The target is the cell shape determination protein CcmA from Chloroflexota.

Target sequence: MFGKERTFVPFEGKIENVLGPSASFQGHLKSEGNVRIDGYFDGSIETKGNVIVGEAAKVVAEITANNVQVWGAVKGTIDATGRLEILPTGRVWGEIKVTSLLIDEGGLFRGKSVMAGDEADAFPPEETPTEAEESPTS

Starting binder, a nanobody numbered sequentially along its chain: QVQLVESGGGLVQPGGSLRLSCVASGFTSSDYLMNWFRQAPGKEREFVAGVNSLTGSTYYADSVKGRFTVSRDDAKNTVYLQMNSLKPEDTGVYYCKRFDLDTDLALWGQGTQVTVSS

Structure prediction before any mutation:
């Protein structure tokens, strides 16, 4: 028997919304429960529950959720009141605002991070300059 | 160098209208997400409406659907939020947020106050 070593662990409650790997959605998805995206999503996701971005998924969106787990690709922003976990196949480009961040070995985050709540200024937010210094302004 | 400037906020009566502008300058890409958020005192910042410039998709929170419209003027690098049939519940500071699809950088505007009150 061939088994996958890592399984998703443990969001309580049902997954109430699922977008399959061949599906494409554009819009605003609002939910009270857990959301699983395995296909293409363009827009915004807002839930009080958790979001799972599957390995085949490509999400270009603003995501607001409790916990977020990323196995696939997210471009945009993630605002998680709880934890963001980026799995070994996971790729996140953009801005994240999270209470807790876990990046597994092989996971990729590129962009700006703003820690929510008790940030304490121990680590200044990462910032990438967008343009080289211009001519002096007068 | 890059900047994002909101304008158009103010005091308006219930049932009135306002048009917010978000002017982007210094960006070299025409591919972006532009989202409007709002925050009332003592509440969390919430999504209002947005647009993906690459796909042309617009999307709205349920609380504003049918009353608010996002539009673009690419020649002026401006995204608008037309707010009609305003309610006291729409009161708050409105922010635009631009995510550049080529550089993967996000930038927030400074916000503009909208107050809906008799």

All structures and effects on binding described here are computed, not measured, and reflect how a structure prediction model judges the interface.

## Mutant 1: Ala106→Arg

Binder Ala106, in CDR3, only grazes target Glu95 and Lys112. Its mutation to arginine is predicted to be a large regression from the starting design, which serves as the reference until a mutant improves on it. The binder can no longer be placed with confidence. A long cationic side chain may lack room here, or be repelled by target Lys112.

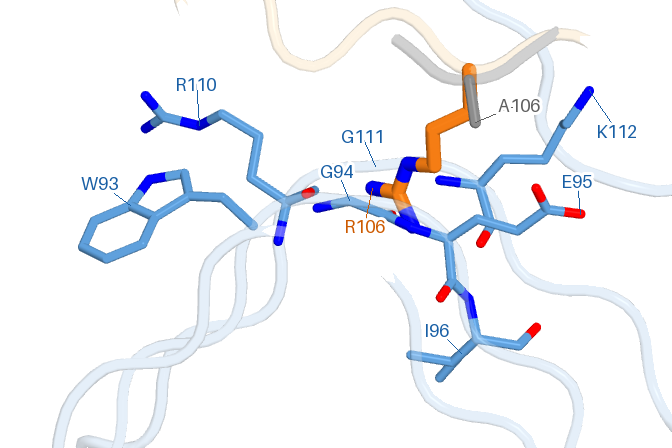
Ala106→Arg laid onto the reference pose near target Glu95, Arg110 and Lys112, with the old side chain gray, the new one orange and target residues blue. Dashes in these pictures mark polar contacts in a single prediction; the discussion ignores those that don't recur across predictions.

## Mutant 2: Lys97→Arg and Leu105→Ala

In CDR3, binder Lys97 forms salt bridges with target Glu62 and Glu95 and rests against Thr77, while binder Leu105 makes no lasting contact. Together, Lys97→Arg and Leu105→Ala are expected to leave affinity about intact, and the reference stands.

Arg97 keeps the salt bridges, which suggests that either cation can serve. Binder Leu33 and Leu101 gain packing against target Ala61 and Lys75, respectively, while the Thr77 contact and a hydrogen bond from binder Ser57 to target Gln26 disappear.

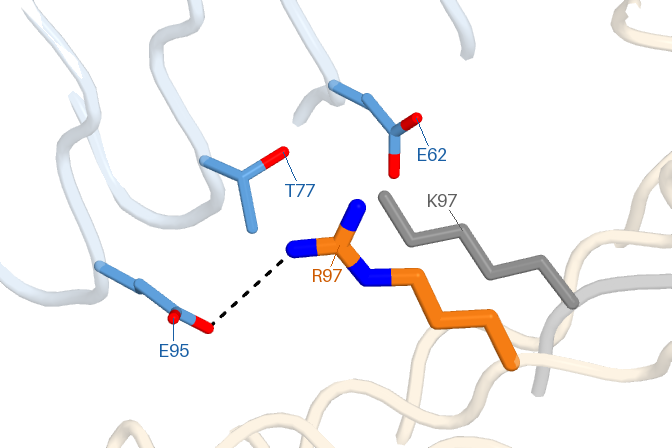
Lys97→Arg beside target Glu62, Thr77 and Glu95.

## Mutant 3: Asn52→His and Tyr59→Asp

In CDR2, binder Asn52 hydrogen-bonds to target Asp42, and binder Tyr59 lies over target Gly27 and Gly43. Introducing His52 and Asp59 pushes predicted binding sharply downward, and no reliable pose emerges. Trading a ring for a carboxylate near target Asp42 is a plausible cause, but the histidine may contribute too.

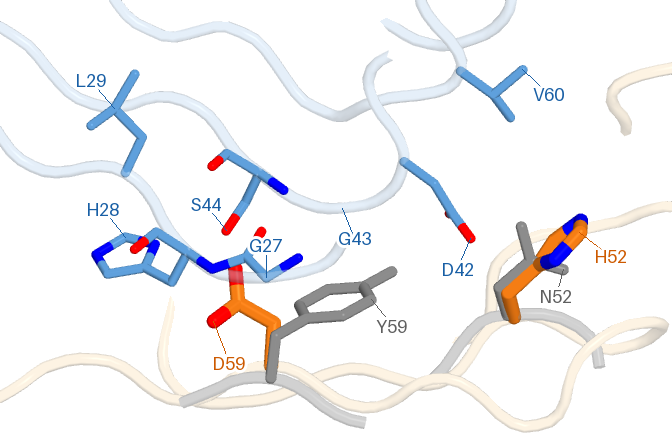
Asn52→His and Tyr59→Asp laid onto the reference pose near target Gly27, Asp42 and Gly43.

## Mutant 4: Leu33→Ile and Asn52→Asp

Binder Leu33, in CDR1, makes a hydrophobic contact with target Val60, while binder Asn52 engages target Asp42. With isoleucine and aspartate in their places, computed affinity is roughly maintained, and neither mutation is carried forward.

The pose, however, changes. Ile33 now meets target Leu108 and Arg110, and Asp52 forms a salt bridge with that arginine and a hydrogen bond to the backbone of target Gly111. The new carboxylate may disfavor the site beside Asp42, so this result is no evidence that the original pose tolerates it.

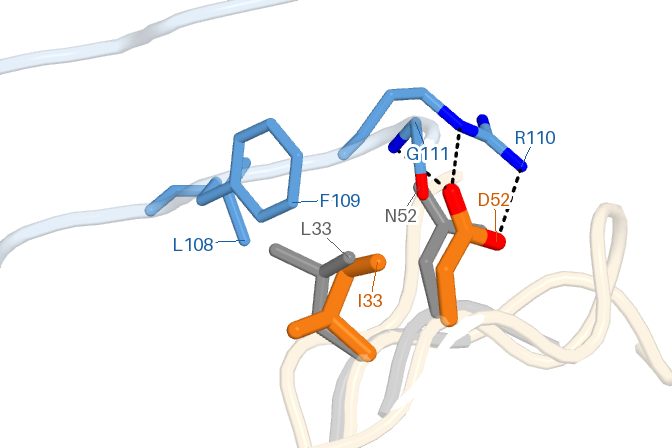
Leu33→Ile and Asn52→Asp near target Leu108, Arg110 and Gly111, with the reference binder laid onto the mutant's pose.

## Mutant 5: Leu101→Ser

Binder Leu101, in CDR3, hydrogen-bonds through its backbone to target Lys75. In this reference, serine greatly weakens modelled binding and leaves the binder's position uncertain. The contacts do not explain the loss, since serine offers the same backbone groups.

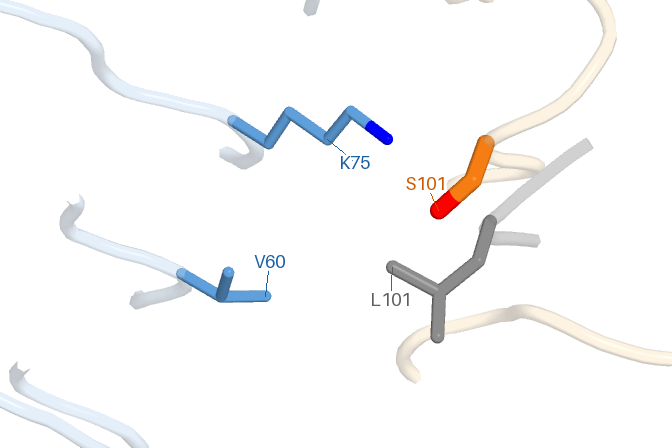
Leu101→Ser near target Val60 and Lys75.

## Mutant 6: Leu33→Ile

Binder Leu33, the partner of target Val60, now becomes isoleucine with no accompanying mutation. This is expected to weaken the complex, and no dependable pose is found. The two residues are isomers, so shape is the likely issue: branching next to the backbone may fit poorly against Val60.

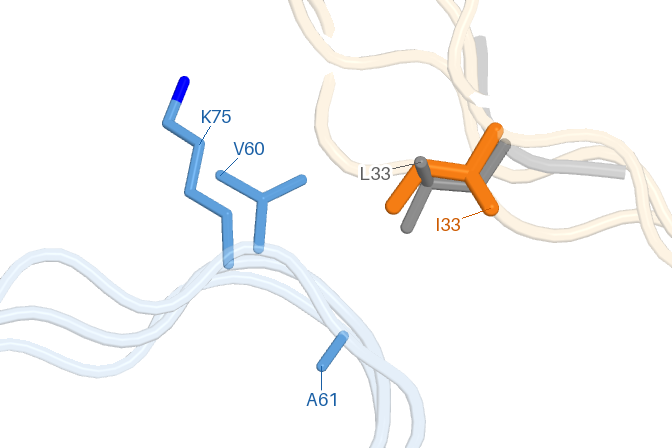
Leu33→Ile beside target Val60, Ala61 and Lys75.

## Mutant 7: Leu101→Trp

Tryptophan replaces binder Leu101, enlarging the residue whose backbone holds target Lys75. The prediction is a steep step down from the reference, without a trustworthy placement. The indole may crowd its neighbors or reshape CDR3, although the backbone contact alone gives no explanation.

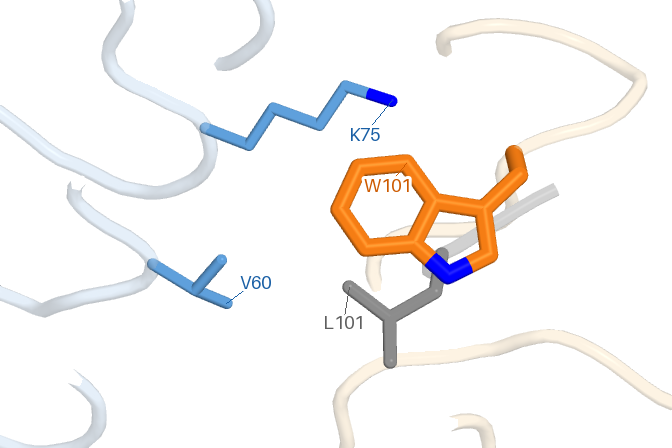
Leu101→Trp near target Val60 and Lys75.

## Mutant 8: Phe99→Gln

The ring of binder Phe99, in CDR3, covers target Lys75, Gly76, Trp93 and Gly94. Glutamine here is expected to lower affinity greatly, and the mutant has no well-defined pose. Glycines in a strand leave the backbone exposed, probably forming a flat floor that a ring fills better than a flexible amide can.

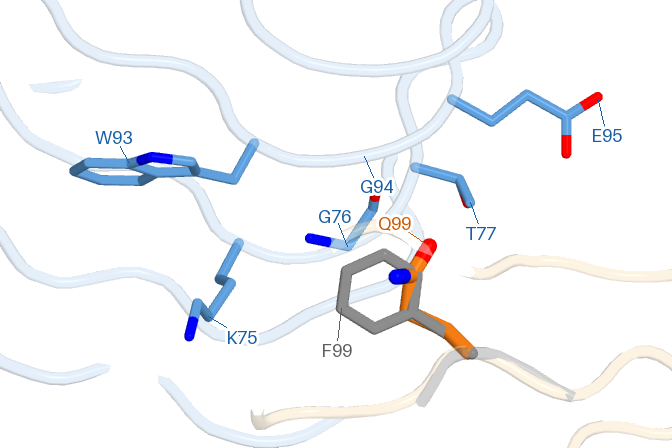
Phe99→Gln laid onto the reference pose near target Lys75, Gly76, Trp93 and Gly94.

## Mutant 9: Tyr59→Arg

Binder Tyr59 also covers glycines, target Gly27 and Gly43. Mutation to arginine drives computed binding far downward, and the docking becomes uncertain. Any attraction to nearby target Asp42 apparently fails to make up for the lost aromatic face.

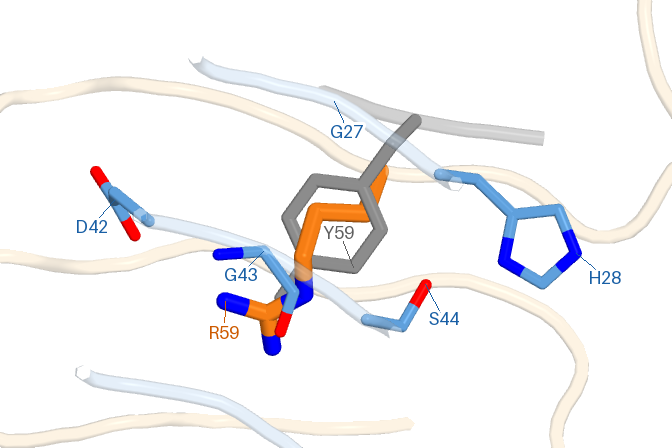
Tyr59→Arg beside target Gly27, His28, Asp42 and Gly43.

## Mutant 10: Tyr59→Trp and Asp104→Tyr

Binder Tyr59, over the same glycines, becomes tryptophan. Binder Asp104, which forms a salt bridge from CDR3 to target Lys75 and leans on Trp93, becomes tyrosine. The mutant's predicted affinity increases, and it becomes the reference.

Trp59 retains the glycine contacts and extends to target His28 and Asp42, while Tyr104 lies against target Lys75, Trp93, Gly94 and Arg110. Binder Leu33, Phe99 and Leu101 gain packing with target Ala61, Thr77 and Lys75, respectively. Binder Phe47 loses target Ser44, and binder Lys97 its salt bridge to target Glu95. Broader aromatic coverage seems to outweigh the lost ion pairs, though neither mutation can be credited alone.

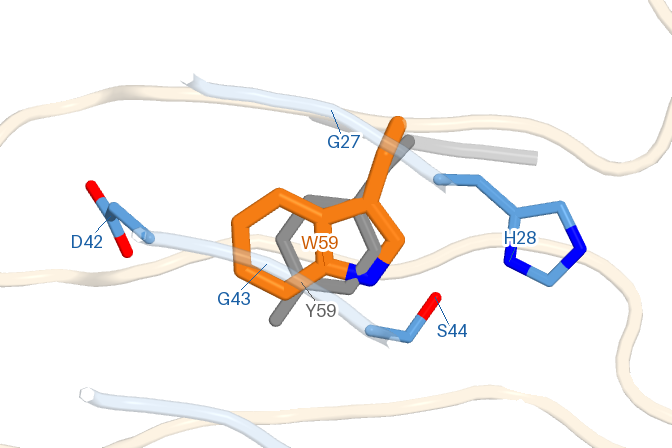
Tyr59→Trp beside target Gly27, His28, Asp42 and Gly43.

## Mutant 11: Trp59→Ser and Phe99→Leu

Binder Trp59 occupies the patch around target Gly27 and Gly43, and binder Phe99 the one around target Gly76 and Gly94. Substituting serine and leucine severely weakens modelled binding, and no convincing complex forms. Serine is small and leucine is not flat, so both patches may be poorly covered, but the effects cannot be separated.

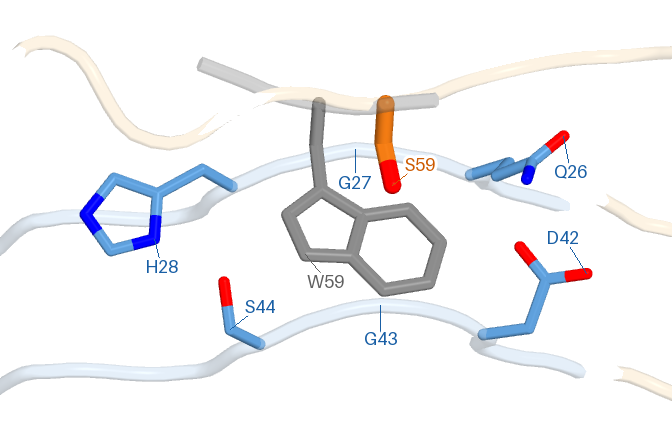
Trp59→Ser near target Gly27, His28, Asp42 and Gly43.

## Mutant 12: Leu101→Asp and Tyr104→Glu

Binder Leu101 and Tyr104 both touch target Lys75, and the tyrosine also reaches target Trp93, Gly94 and Arg110. Making both acidic is expected to destabilize the complex greatly, and its geometry is left unresolved. Despite the nearby cations, the carboxylates may repel each other, and they probably cannot replace the ring's packing.

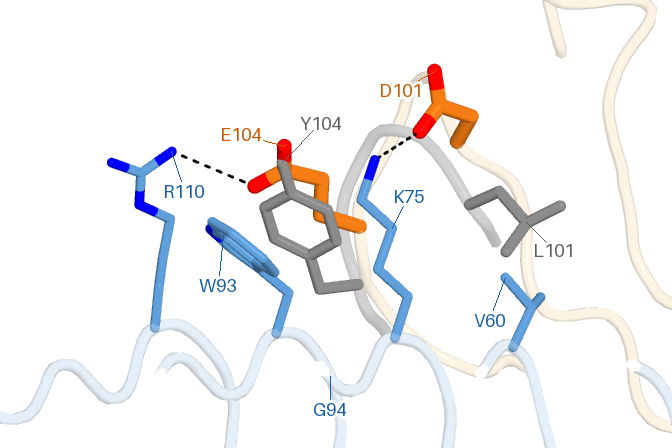
Leu101→Asp and Tyr104→Glu near target Lys75, Trp93 and Arg110.

## Mutant 13: Phe99→His

Binder Phe99, resting on target Lys75, Gly76, Thr77 and Gly94, becomes histidine. The computed result is a major regression from the reference, with no secure pose. Flatness alone appears insufficient, perhaps because imidazole is smaller and more costly to remove from water than a phenyl ring.

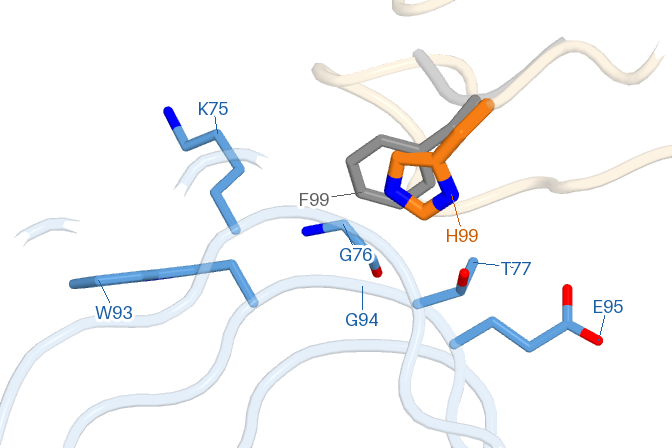
Phe99→His beside target Lys75, Gly76, Thr77 and Gly94.

## Mutant 14: Leu101→Ser

Binder Leu101, now packed against target Lys75 in a reference bearing Trp59 and Tyr104, again becomes serine. The mutation is expected to raise affinity, and it is carried forward.

Ser101 only brushes Lys75, and binder Tyr104 also loses its packing there. The target lysine instead forms a salt bridge with binder Asp31 in CDR1, possibly freed by the smaller side chain. The same mutation is strongly unfavorable in the predictions for the starting design, which suggests that Trp59, Tyr104 or both make the leucine dispensable.

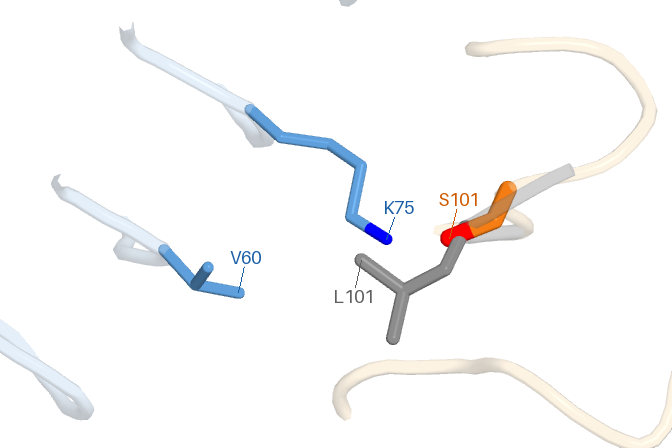
Leu101→Ser beside target Val60 and Lys75.

## Mutant 15: Asn52→Phe and Lys97→Arg

Binder Asn52 hydrogen-bonds to target Asp42, and binder Lys97 pairs with target Glu62. Phenylalanine and arginine at these positions send predicted binding steeply downward, and the binder finds no clear seat. Because Arg97 is tolerated in mutant 2, suspicion falls on Phe52, whose bulky side chain cannot donate a hydrogen bond. The backgrounds differ, however, so this remains an inference.

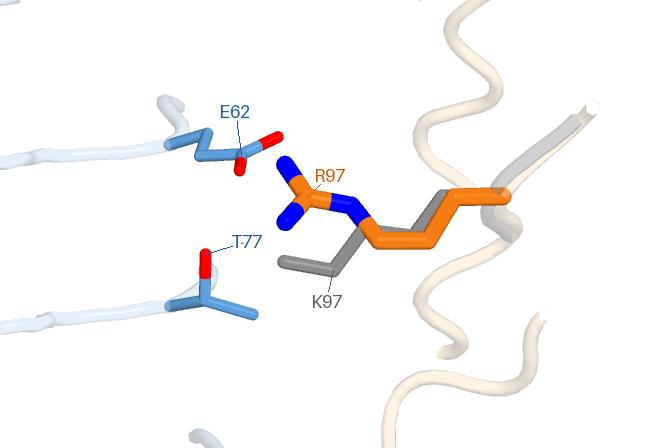
Lys97→Arg laid onto the reference pose near target Glu62 and Thr77.

## Mutant 16: Ser57→Tyr and Phe99→Asn

Binder Ser57, in CDR2, touches target Gln26 and hydrogen-bonds to Asp42, while binder Phe99 covers the floor at target Gly76 and Gly94. With Tyr57 and Asn99, modelled affinity decreases greatly, and no contacts can be assigned reliably. Loss of the phenyl ring would fit the other results at position 99, although the tyrosine may add a penalty of its own.

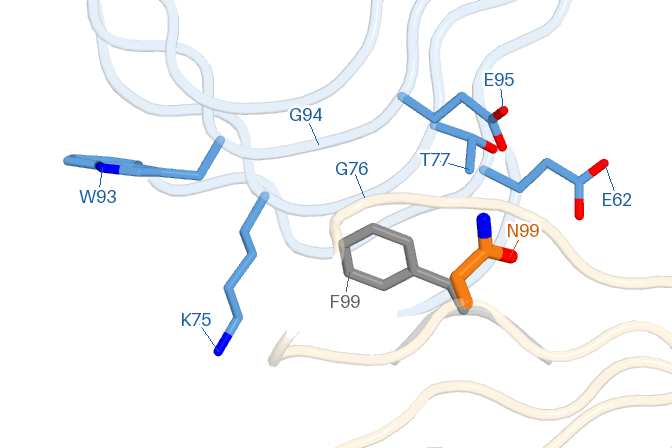
Phe99→Asn laid onto the reference pose near target Lys75, Gly76, Thr77 and Gly94.

## Mutant 17: Leu33→Phe and Ser57→Asn

Binder Leu33 sits against target Val60 and Ala61, and binder Ser57 against target Gln26 and Asp42. Mutating them to phenylalanine and asparagine is expected to strengthen the complex, and both are kept.

Phe33 preserves the leucine's contacts and also reaches target Glu62 and Gly76. Asn57 reproduces the serine's packing and hydrogen bond. The wider reach of the ring is a plausible source of the gain, but no mutant isolates it.

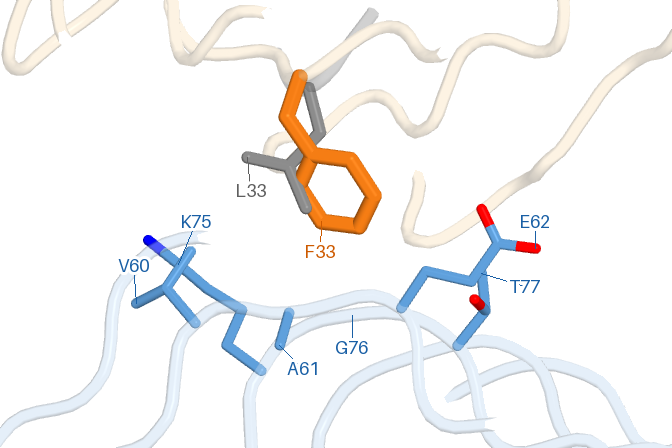
Leu33→Phe beside target Val60, Ala61, Glu62 and Gly76.

## What CcmA favors in a binder

Mutant 17 is the best design overall, carrying Leu33→Phe, Ser57→Asn, Tyr59→Trp, Leu101→Ser and Asp104→Tyr. Its predicted binding is far better than that of the starting design, and its interface is modelled with moderate confidence.

Final sequence: QVQLVESGGGLVQPGGSLRLSCVASGFTSSDYFMNWFRQAPGKEREFVAGVNSLTGNTWYADSVKGRFTVSRDDAKNTVYLQMNSLKPEDTGVYYCKRFDSDTYLALWGQGTQVTVSS

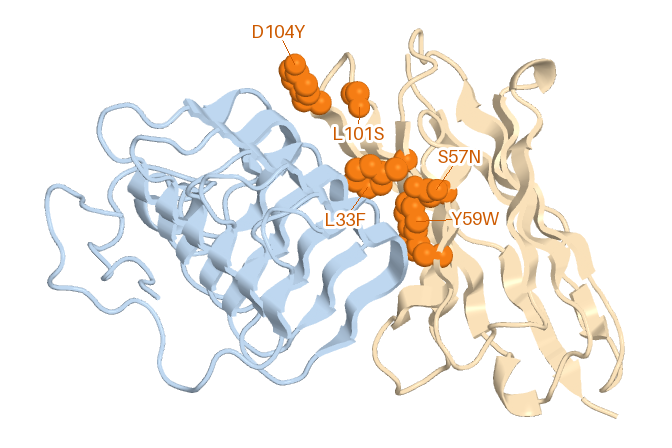
The whole final complex, with the target pale blue, the binder pale orange and side chains that differ from the start shown as orange spheres.

The predictions favor broad aromatic side chains laid across the target's strands, particularly where glycines expose the backbone. Binder Trp59 covers target Gly27 and Gly43, and binder Phe99 covers target Gly76 and Gly94. Binder Phe33 extends this surface over target Val60 and Ala61, as binder Tyr104 does over target Trp93 and Arg110. From the framework, Phe37 meets target Glu62, and Phe47 meets target His28 and Ser44.

Around the rings, the favored design matches the target's charges with specific partners. Compact hydrogen-bond donors at binder positions 52, 55 and 57 surround target Asp42. Binder Asn35 and a cation at position 97 engage target Glu62, and binder Asp31 pairs with target Lys75. A small residue appears to suit binder position 106, whose backbone hydrogen-bonds to target Glu95.

The predictions disfavor every tested mutant that replaces binder Phe99 or removes the ring at position 59. They also argue against Trp101, Arg106 and Ile33 on its own and, less directly, against rings at position 52 or paired acids at 101 and 104. Serine at 101 is favored only in the background containing Trp59 and Tyr104, so that position is best judged together with the rest of the interface.